Q: The target is a BED-type domain-containing protein from Agaricales.

Target sequence: MQGIQYRFPSDKFEVALRKVTANSDPEWRIKCLDCPGKLFKPGPGETLSNFEVHLRNKTHRRVVEKRVAATSSGS

Starting nanobody: QVQLQESGGGLVQAGGSLRLSCAASGSGFITMLMGWYRQAPGKQRELVAHSSITGTTNYADSVKGRFTISRDNAKNTVYLQMNSLKPEDTAVYYCNAVALTPSMRLRSYWGQGTQVTVSS

Computed backbone of the complex, before any changes:
């Protein structure tokens, strides 16, 4: 199965550390770089499924398309 | 799958400097977050610094202004420049990477640790 980056190659995201506690793995969130202030919990099994719902959102798709058009204007 | 190799630890006098390196190796992964943790004898492991794939950094308050994290995404390598070292910086330093695997899961990986000892 192809990953989210292959299906959404123009999308930008990163992992942000939410909290570090003793004797446990770090907690993290997925951060959309095109939609400031939105942090997404991992889906079941530490997947990107919750973030993928955001990637399909119409408002998010518009923001990405606008950015891509602006950065690709000289092709 | 992902292996982390630390280097650069050692013994240094207070006020001195060390530079740690950690290289991630393997195939099919993307290191989304890399960083350093440390554990001193009798203490819990604590975050020292981390850097995201886009260069966003975070530091523990105890090291701000003295330590600098940087990364080379092409080499999957993170560096920690440690200046103005103090005896309380003595610890085993562990590299950590949070990587996106080919199965589209986020997994945390740890190095074996490198000893840093700061003598007065």
């Amino acid at each position: 199965m192809q990953g989210i980056q292959y299906r959404f190659p123009s999308d930008k995201f990163e992992v942000a550390l939410r909290k570090v506690t003793a004797n446990s793995d770090p907690e993290w969130r997925i951060k959309c770089l095109d939609c400031p202030g939105k942090l997404f919990k991992p889906g079941p099994g530490e997947t990107l499924s919750n973030f993928e719902v955001h990637l399909r959102n119409k408002t998010h798709r518009r923001v990405v398309e606008k950015r891509v058009a602006a950065t690709s204007s000289g092709s | 799958q992902v292996q982390l190799q630390e280097s650069g630890g050692g013994l240094v006098q207070a006020g001195g400097s060390l530079r740690l390196s950690c290289a991630a190796s393997g195939s099919g992964f993307i290191t989304m977050l890399m960083g350093w943790y440390r554990q001193a004898p009798g203490k819990q492991r604590e975050l020292v610094a981390h850097s995201s794939i886009t260069g966003t950094t975070n530091y523990a308050d105890s090291v701000k202004g003295r330590f600098t994290i940087s990364r080379d995404n092409a080499k999957n390598t993170v560096y920690l420049q440690m200046n103005s070292l103090k005896p309380e910086d003595t610890a085993v330093y562990y590299c950590n990477a949070v990587a996106l695997t080919p199965s589209m899961r986020l997994r945390s990986y740890w190095g074996q640790g490198t000893q840093v000892t700061v003598s007065s």

A: All structures here, and all judgments of whether a mutation strengthens, weakens or preserves binding, are computed rather than measured.

Q: What happens when the nanobody takes S52H, L100K, R105A and L106F?

A: Predicted affinity falls. In the starting binder, Ser52 hydrogen-bonds to target Glu14 and Arg105 to the target's Gly45 backbone. Both leucines touch target Leu48, with Leu106 also meeting Val15, Trp28 and Ile30. Charge and bulk may suit this hydrophobic patch poorly, but the variant cannot be placed reliably.

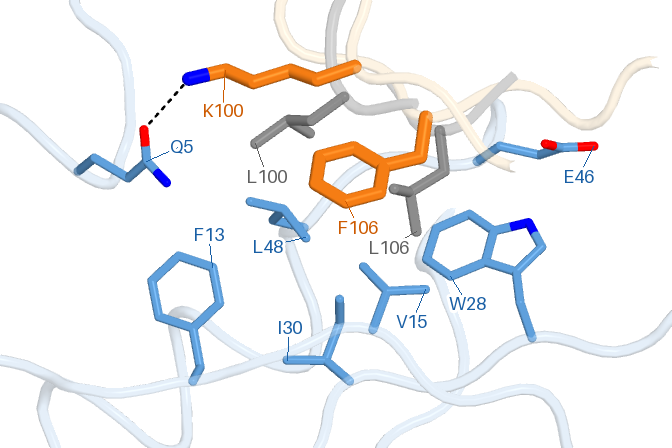
L106F and L100K near target Val15, Trp28 and Leu48, with old side chains gray, new ones orange and target residues blue. Here and below, any dashes link polar atoms that lie close in one sampled model; the discussion ignores those that don't recur across predictions.

Q: What about M32E with V98L?

A: This variant is predicted to bind far better and becomes the parent. Binder Met32 lies against target Phe13, Glu14 and Val15, whereas Glu32 contacts target Ile4 and hydrogen-bonds to its backbone. The larger Leu98 keeps valine's contact with target Trp28. Binder Ile30 and Leu100 gain contacts near the target's N-terminus, while Ser52 and Thr54 lose their bonds to target Glu14. Anchoring that terminus may help, though neither mutation is isolated.

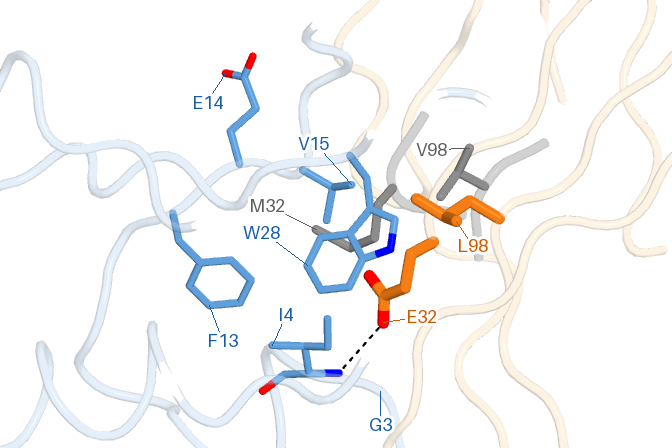
M32E and V98L with target Ile4, Phe13, Val15 and Trp28.

Q: How do F29H, E32L, L33V and L106T fare on this parent?

A: They are predicted to be strongly deleterious, and no dependable complex emerges. Leucine cannot reproduce the Glu32 side chain's bond to target Ile4. The smaller valine and threonine may also loosen the packing of binder Leu33 against target Leu17 and binder Leu106 against target Trp28.

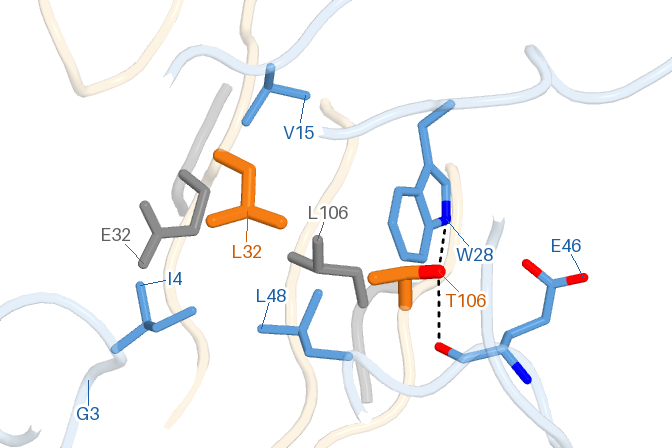
L106T and E32L near target Ile4, Trp28 and Leu48.

Q: And R105G alone?

A: Predicted affinity falls sharply. The parent's Arg105 hydrogen-bonds to the target's Gly45 backbone and rests against Glu46 and Thr47. The variant's placement is uncertain, but glycine removes the side chain and may make the binder's CDR3 loop too flexible.

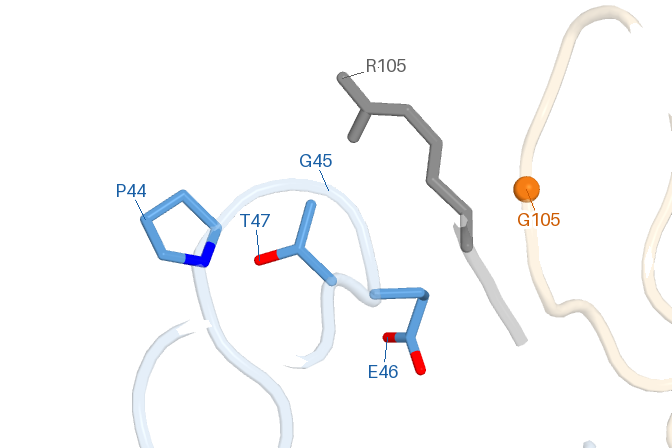
R105G overlaid on the parent's pose, beside target Gly45, Glu46 and Thr47.

Q: What do L33F, L100G, L106F and R107A do?

A: They are expected to reduce affinity greatly, leaving no clear binding mode. The parent's leucines cover target residues including Ile4, Leu17 and Trp28, while its Arg107 only grazes the target. Rigid rings may fit poorly there, and glycine offers no side chain to pack.

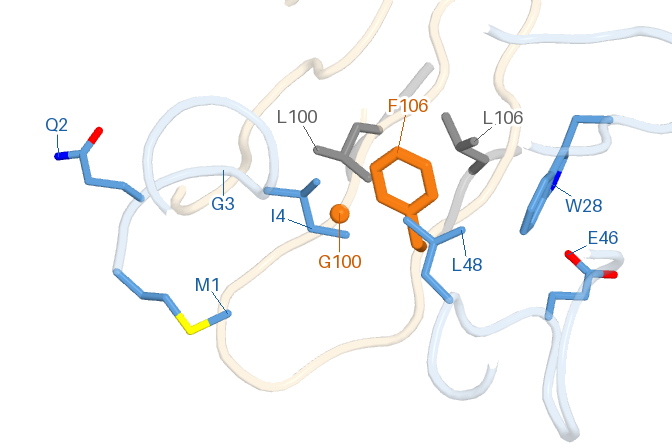
L106F and L100G near target Gly3, Ile4 and Trp28.

Q: What does I30E do?

A: It is predicted to be neutral, so the parent stays. Binder Ile30 sits against target Met1, Gln2 and Gly3, whereas glutamate merely brushes the latter two. That packing therefore seems dispensable.

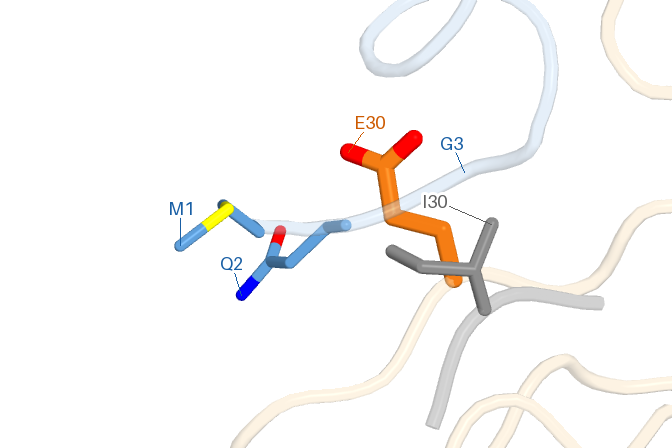
I30E beside target Met1, Gln2 and Gly3.

Q: How about F29H, N96T, L106E and R107G?

A: The variant is predicted to bind far worse, and its contacts are unresolved. Binder Phe29, Asn96 and Arg107 hardly reach the target, but Leu106 nestles among target Ile4, Trp28 and Leu48. Burying a charge there is a plausible cause, though not an isolated one.

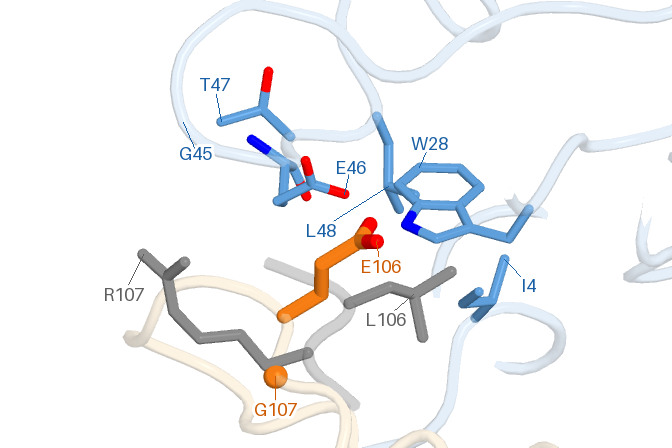
L106E and R107G overlaid on the parent's pose, near target Trp28, Glu46 and Leu48.

Q: What follows from H50L?

A: It is predicted to be very harmful. Binder His50 contacts target Leu17, so leucine might seem compatible, yet no trustworthy arrangement results. Histidine's flat shape or polarity may matter; the contact alone does not explain the loss.

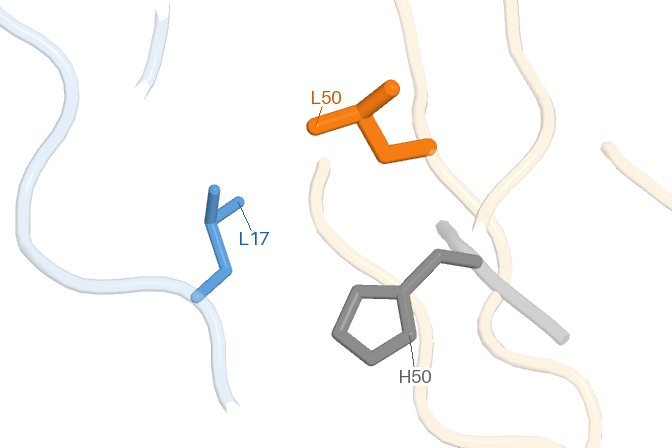
H50L beside target Leu17.

Q: And E32Q with S108N?

A: Predicted affinity falls steeply. Binder Asn108 keeps serine's contact with target Asp25, but Gln32 loses the bond to target Ile4 and lies against Val15. Binder Ile30 and Leu100 also lose N-terminal contacts. This suggests that glutamate's charged carboxylate holds the target backbone better than an amide does.

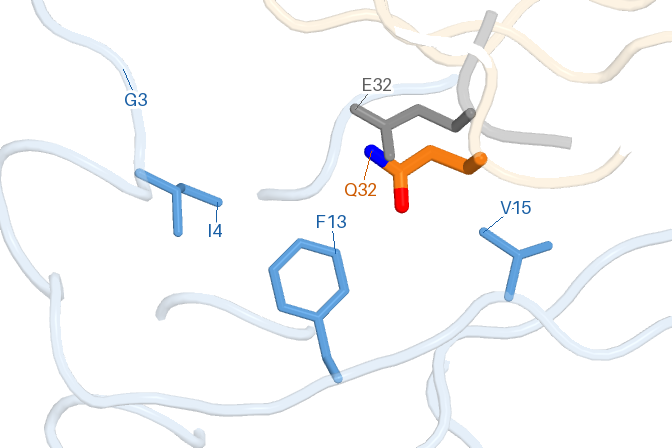
E32Q with target Gly3, Ile4, Phe13 and Val15.

Q: What comes of L33Y, N96D, L98W and R107H?

A: Together they are predicted to be highly deleterious. In the parent, Leu33 meets target Leu17 and Leu98 meets target Trp28, while the other two positions are peripheral. Large aromatics could crowd these sites, although there is no reliable structure to confirm it.

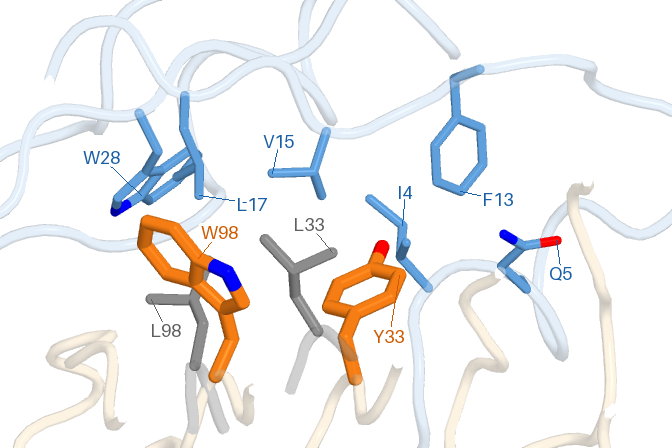
L98W and L33Y near target Val15, Leu17 and Trp28.

Q: What about L33G, T56E, L106A and S108G?

A: This variant is expected to bind much worse, with no settled orientation. It trims binder side chains that contact target Leu17, Trp28 and Asp25, probably leaving gaps. Glutamate replacing binder Thr56 might also repel the nearby target Glu14.

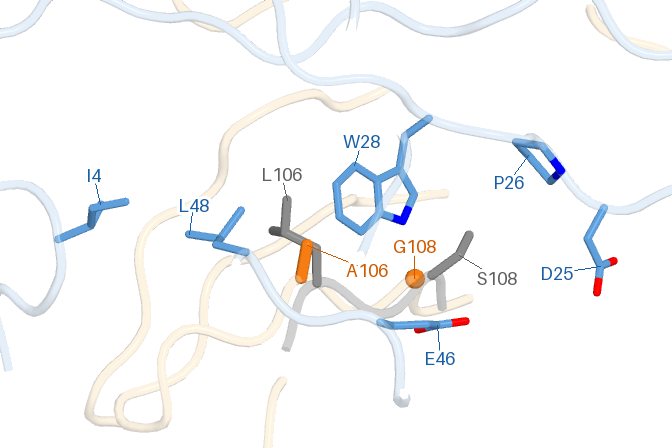
L106A and S108G near target Asp25, Trp28 and Leu48.

Q: How does R105H with L106S compare?

A: The pair is expected to reduce affinity severely. The new contacts are uncertain, but histidine may not reach target Gly45 as arginine does, and small, polar serine is a poor substitute for leucine against target Trp28 and Leu48.

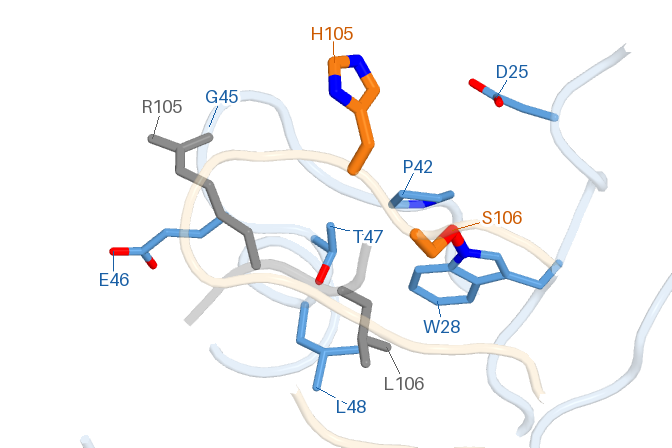
L106S and R105H with target Trp28, Gly45 and Leu48.

Q: And S108E by itself?

A: It is predicted to be strongly harmful. Binder Ser108 lies against target Asp25, so a longer, negatively charged side chain could bring repulsion or crowding. That remains an inference, since the variant cannot be positioned with confidence.

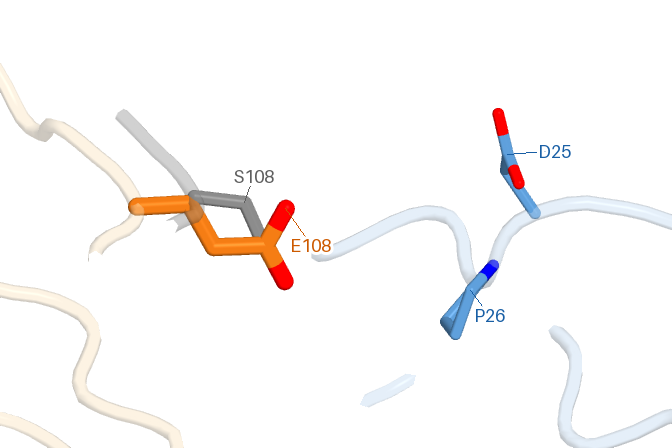
S108E beside target Asp25 and Pro26.

Q: What is the effect of F29L?

A: Predicted affinity rises, and this becomes the parent. Binder Phe29 only skims target Met1, and Leu29 makes no lasting contact, so the benefit may be indirect. Binder Glu32 gains packing against target Val15, and binder Thr56 gains a hydrogen bond to target Glu14. Meanwhile, the binder's Leu100 leaves target Gly3 and its Leu106 leaves target Leu48.

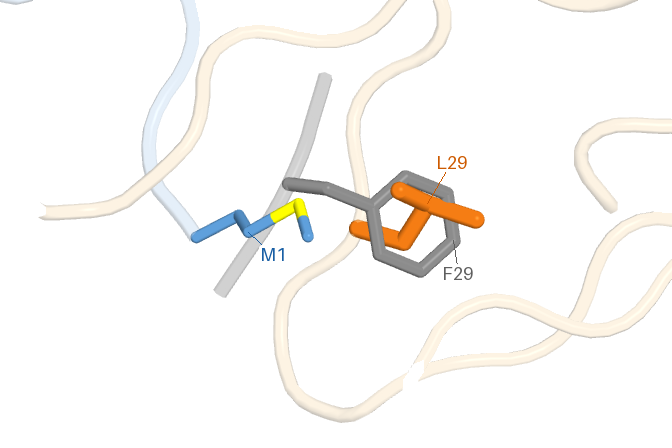
F29L near target Met1, with the previous binder overlaid on the new pose.

Q: How do S27Y, T54W, L98I and L100F fare?

A: They are predicted to be markedly deleterious, despite added contacts. Binder Trp54 hydrogen-bonds to the target's Phe13 backbone, Ile98 adds target Val15, and Phe100 trades target Ile4 for Phe13, while Tyr27 makes no stable contact. However, binder Glu32 loses its hold on target Ile4, which may outweigh those gains.

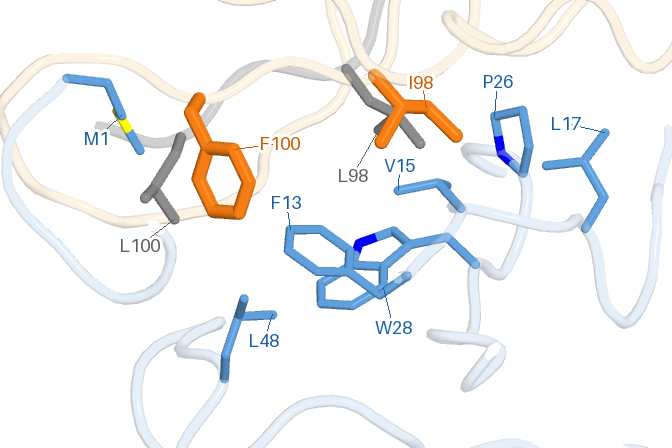
L100F and L98I with target Phe13, Val15, Trp28 and Leu48.

Q: What about G28S, I30E, S52N and L106M?

A: The combination is expected to enhance affinity and is carried forward. Binder Glu30 exchanges isoleucine's contact with target Gly3 for Met1 and a backbone-to-backbone bond with Gln2. Binder Asn52 hydrogen-bonds to the target's Val15 backbone, which the shorter serine does not, while Ser28 stays peripheral. Flexible, hydrophobic Met106 preserves packing against target Ile4 and Trp28 and the backbone bond with Glu46, but loses the bond to Trp28. No single mutation can be credited, and I30E alone is predicted to be neutral on an earlier parent.

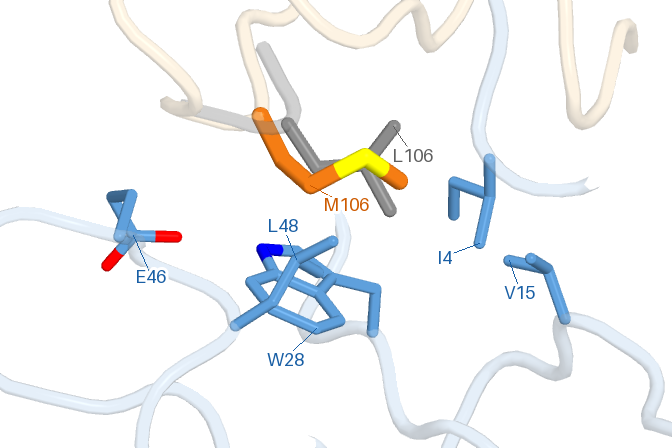
L106M among target Ile4, Trp28, Glu46 and Leu48.

Q: And T54H with S108N?

A: They are predicted to be harmless but no improvement, so the parent stays. Binder His54 gains a bond to the target's Phe13 backbone and packing against Glu14, while Asn108 still meets target Asp25. Binder Met106 gains target Leu48, but binder Asn96 loses target Pro26. Asparagine's tolerance here points to E32Q as the likelier problem in the earlier pair.

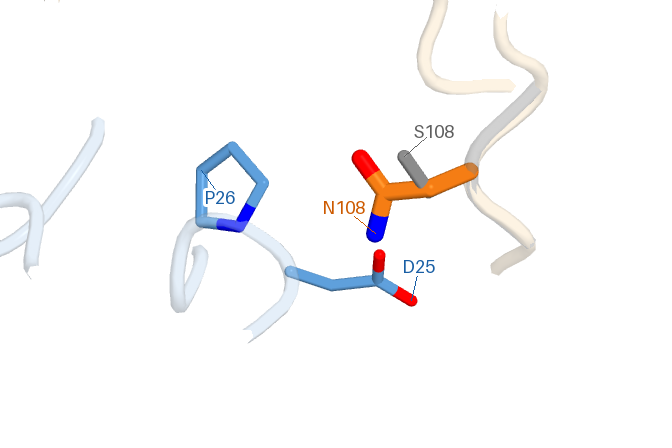
S108N beside target Asp25 and Pro26.

Q: Which design is best overall?

A: It carries G28S, F29L, I30E, M32E, S52N, V98L and L106M. It is predicted to bind far better than the starting nanobody, with moderate confidence in the modelled interface.

Its sequence: QVQLQESGGGLVQAGGSLRLSCAASGSSLETELMGWYRQAPGKQRELVAHSNITGTTNYADSVKGRFTISRDNAKNTVYLQMNSLKPEDTAVYYCNALALTPSMRMRSYWGQGTQVTVSS

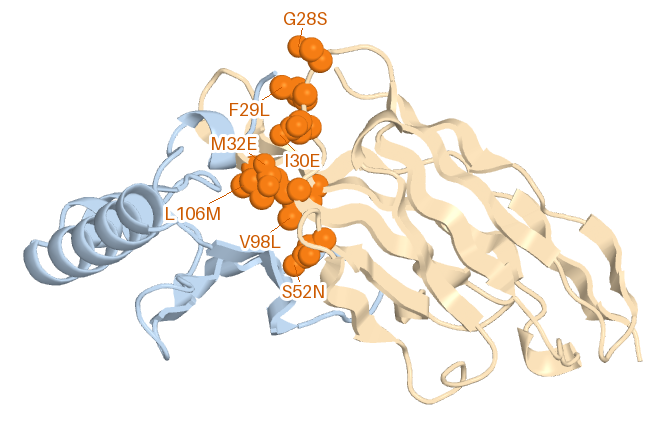
The final complex, with the target pale blue, the binder pale orange and side chains that differ from the start as orange spheres.

Q: What does this target want from a binder?

A: The predictions favor hydrophobic packing bordered by hydrogen bonds to the target's backbone. Binder Leu98, Leu100 and leucine or methionine at 106 cover the target's Ile4, Trp28 and Leu48, while binder Leu33 and His50 meet target Leu17. For backbone bonds, they favor binder Glu32 at target Ile4, with Glu30 and Asn52 supported only as part of a group. They also favor leucine over phenylalanine at binder position 29, and keeping Arg105, although its earlier contacts are not evident in the final model.

They disfavor leucine at binder position 50, glycine at 105 and glutamate at 108, where a small, neutral side chain appears to suit target Asp25. With less certainty, because these mutations come in combinations, they also argue against replacing Glu32, putting aromatics at 33, 98, 100 or 106, or making 106 small or polar.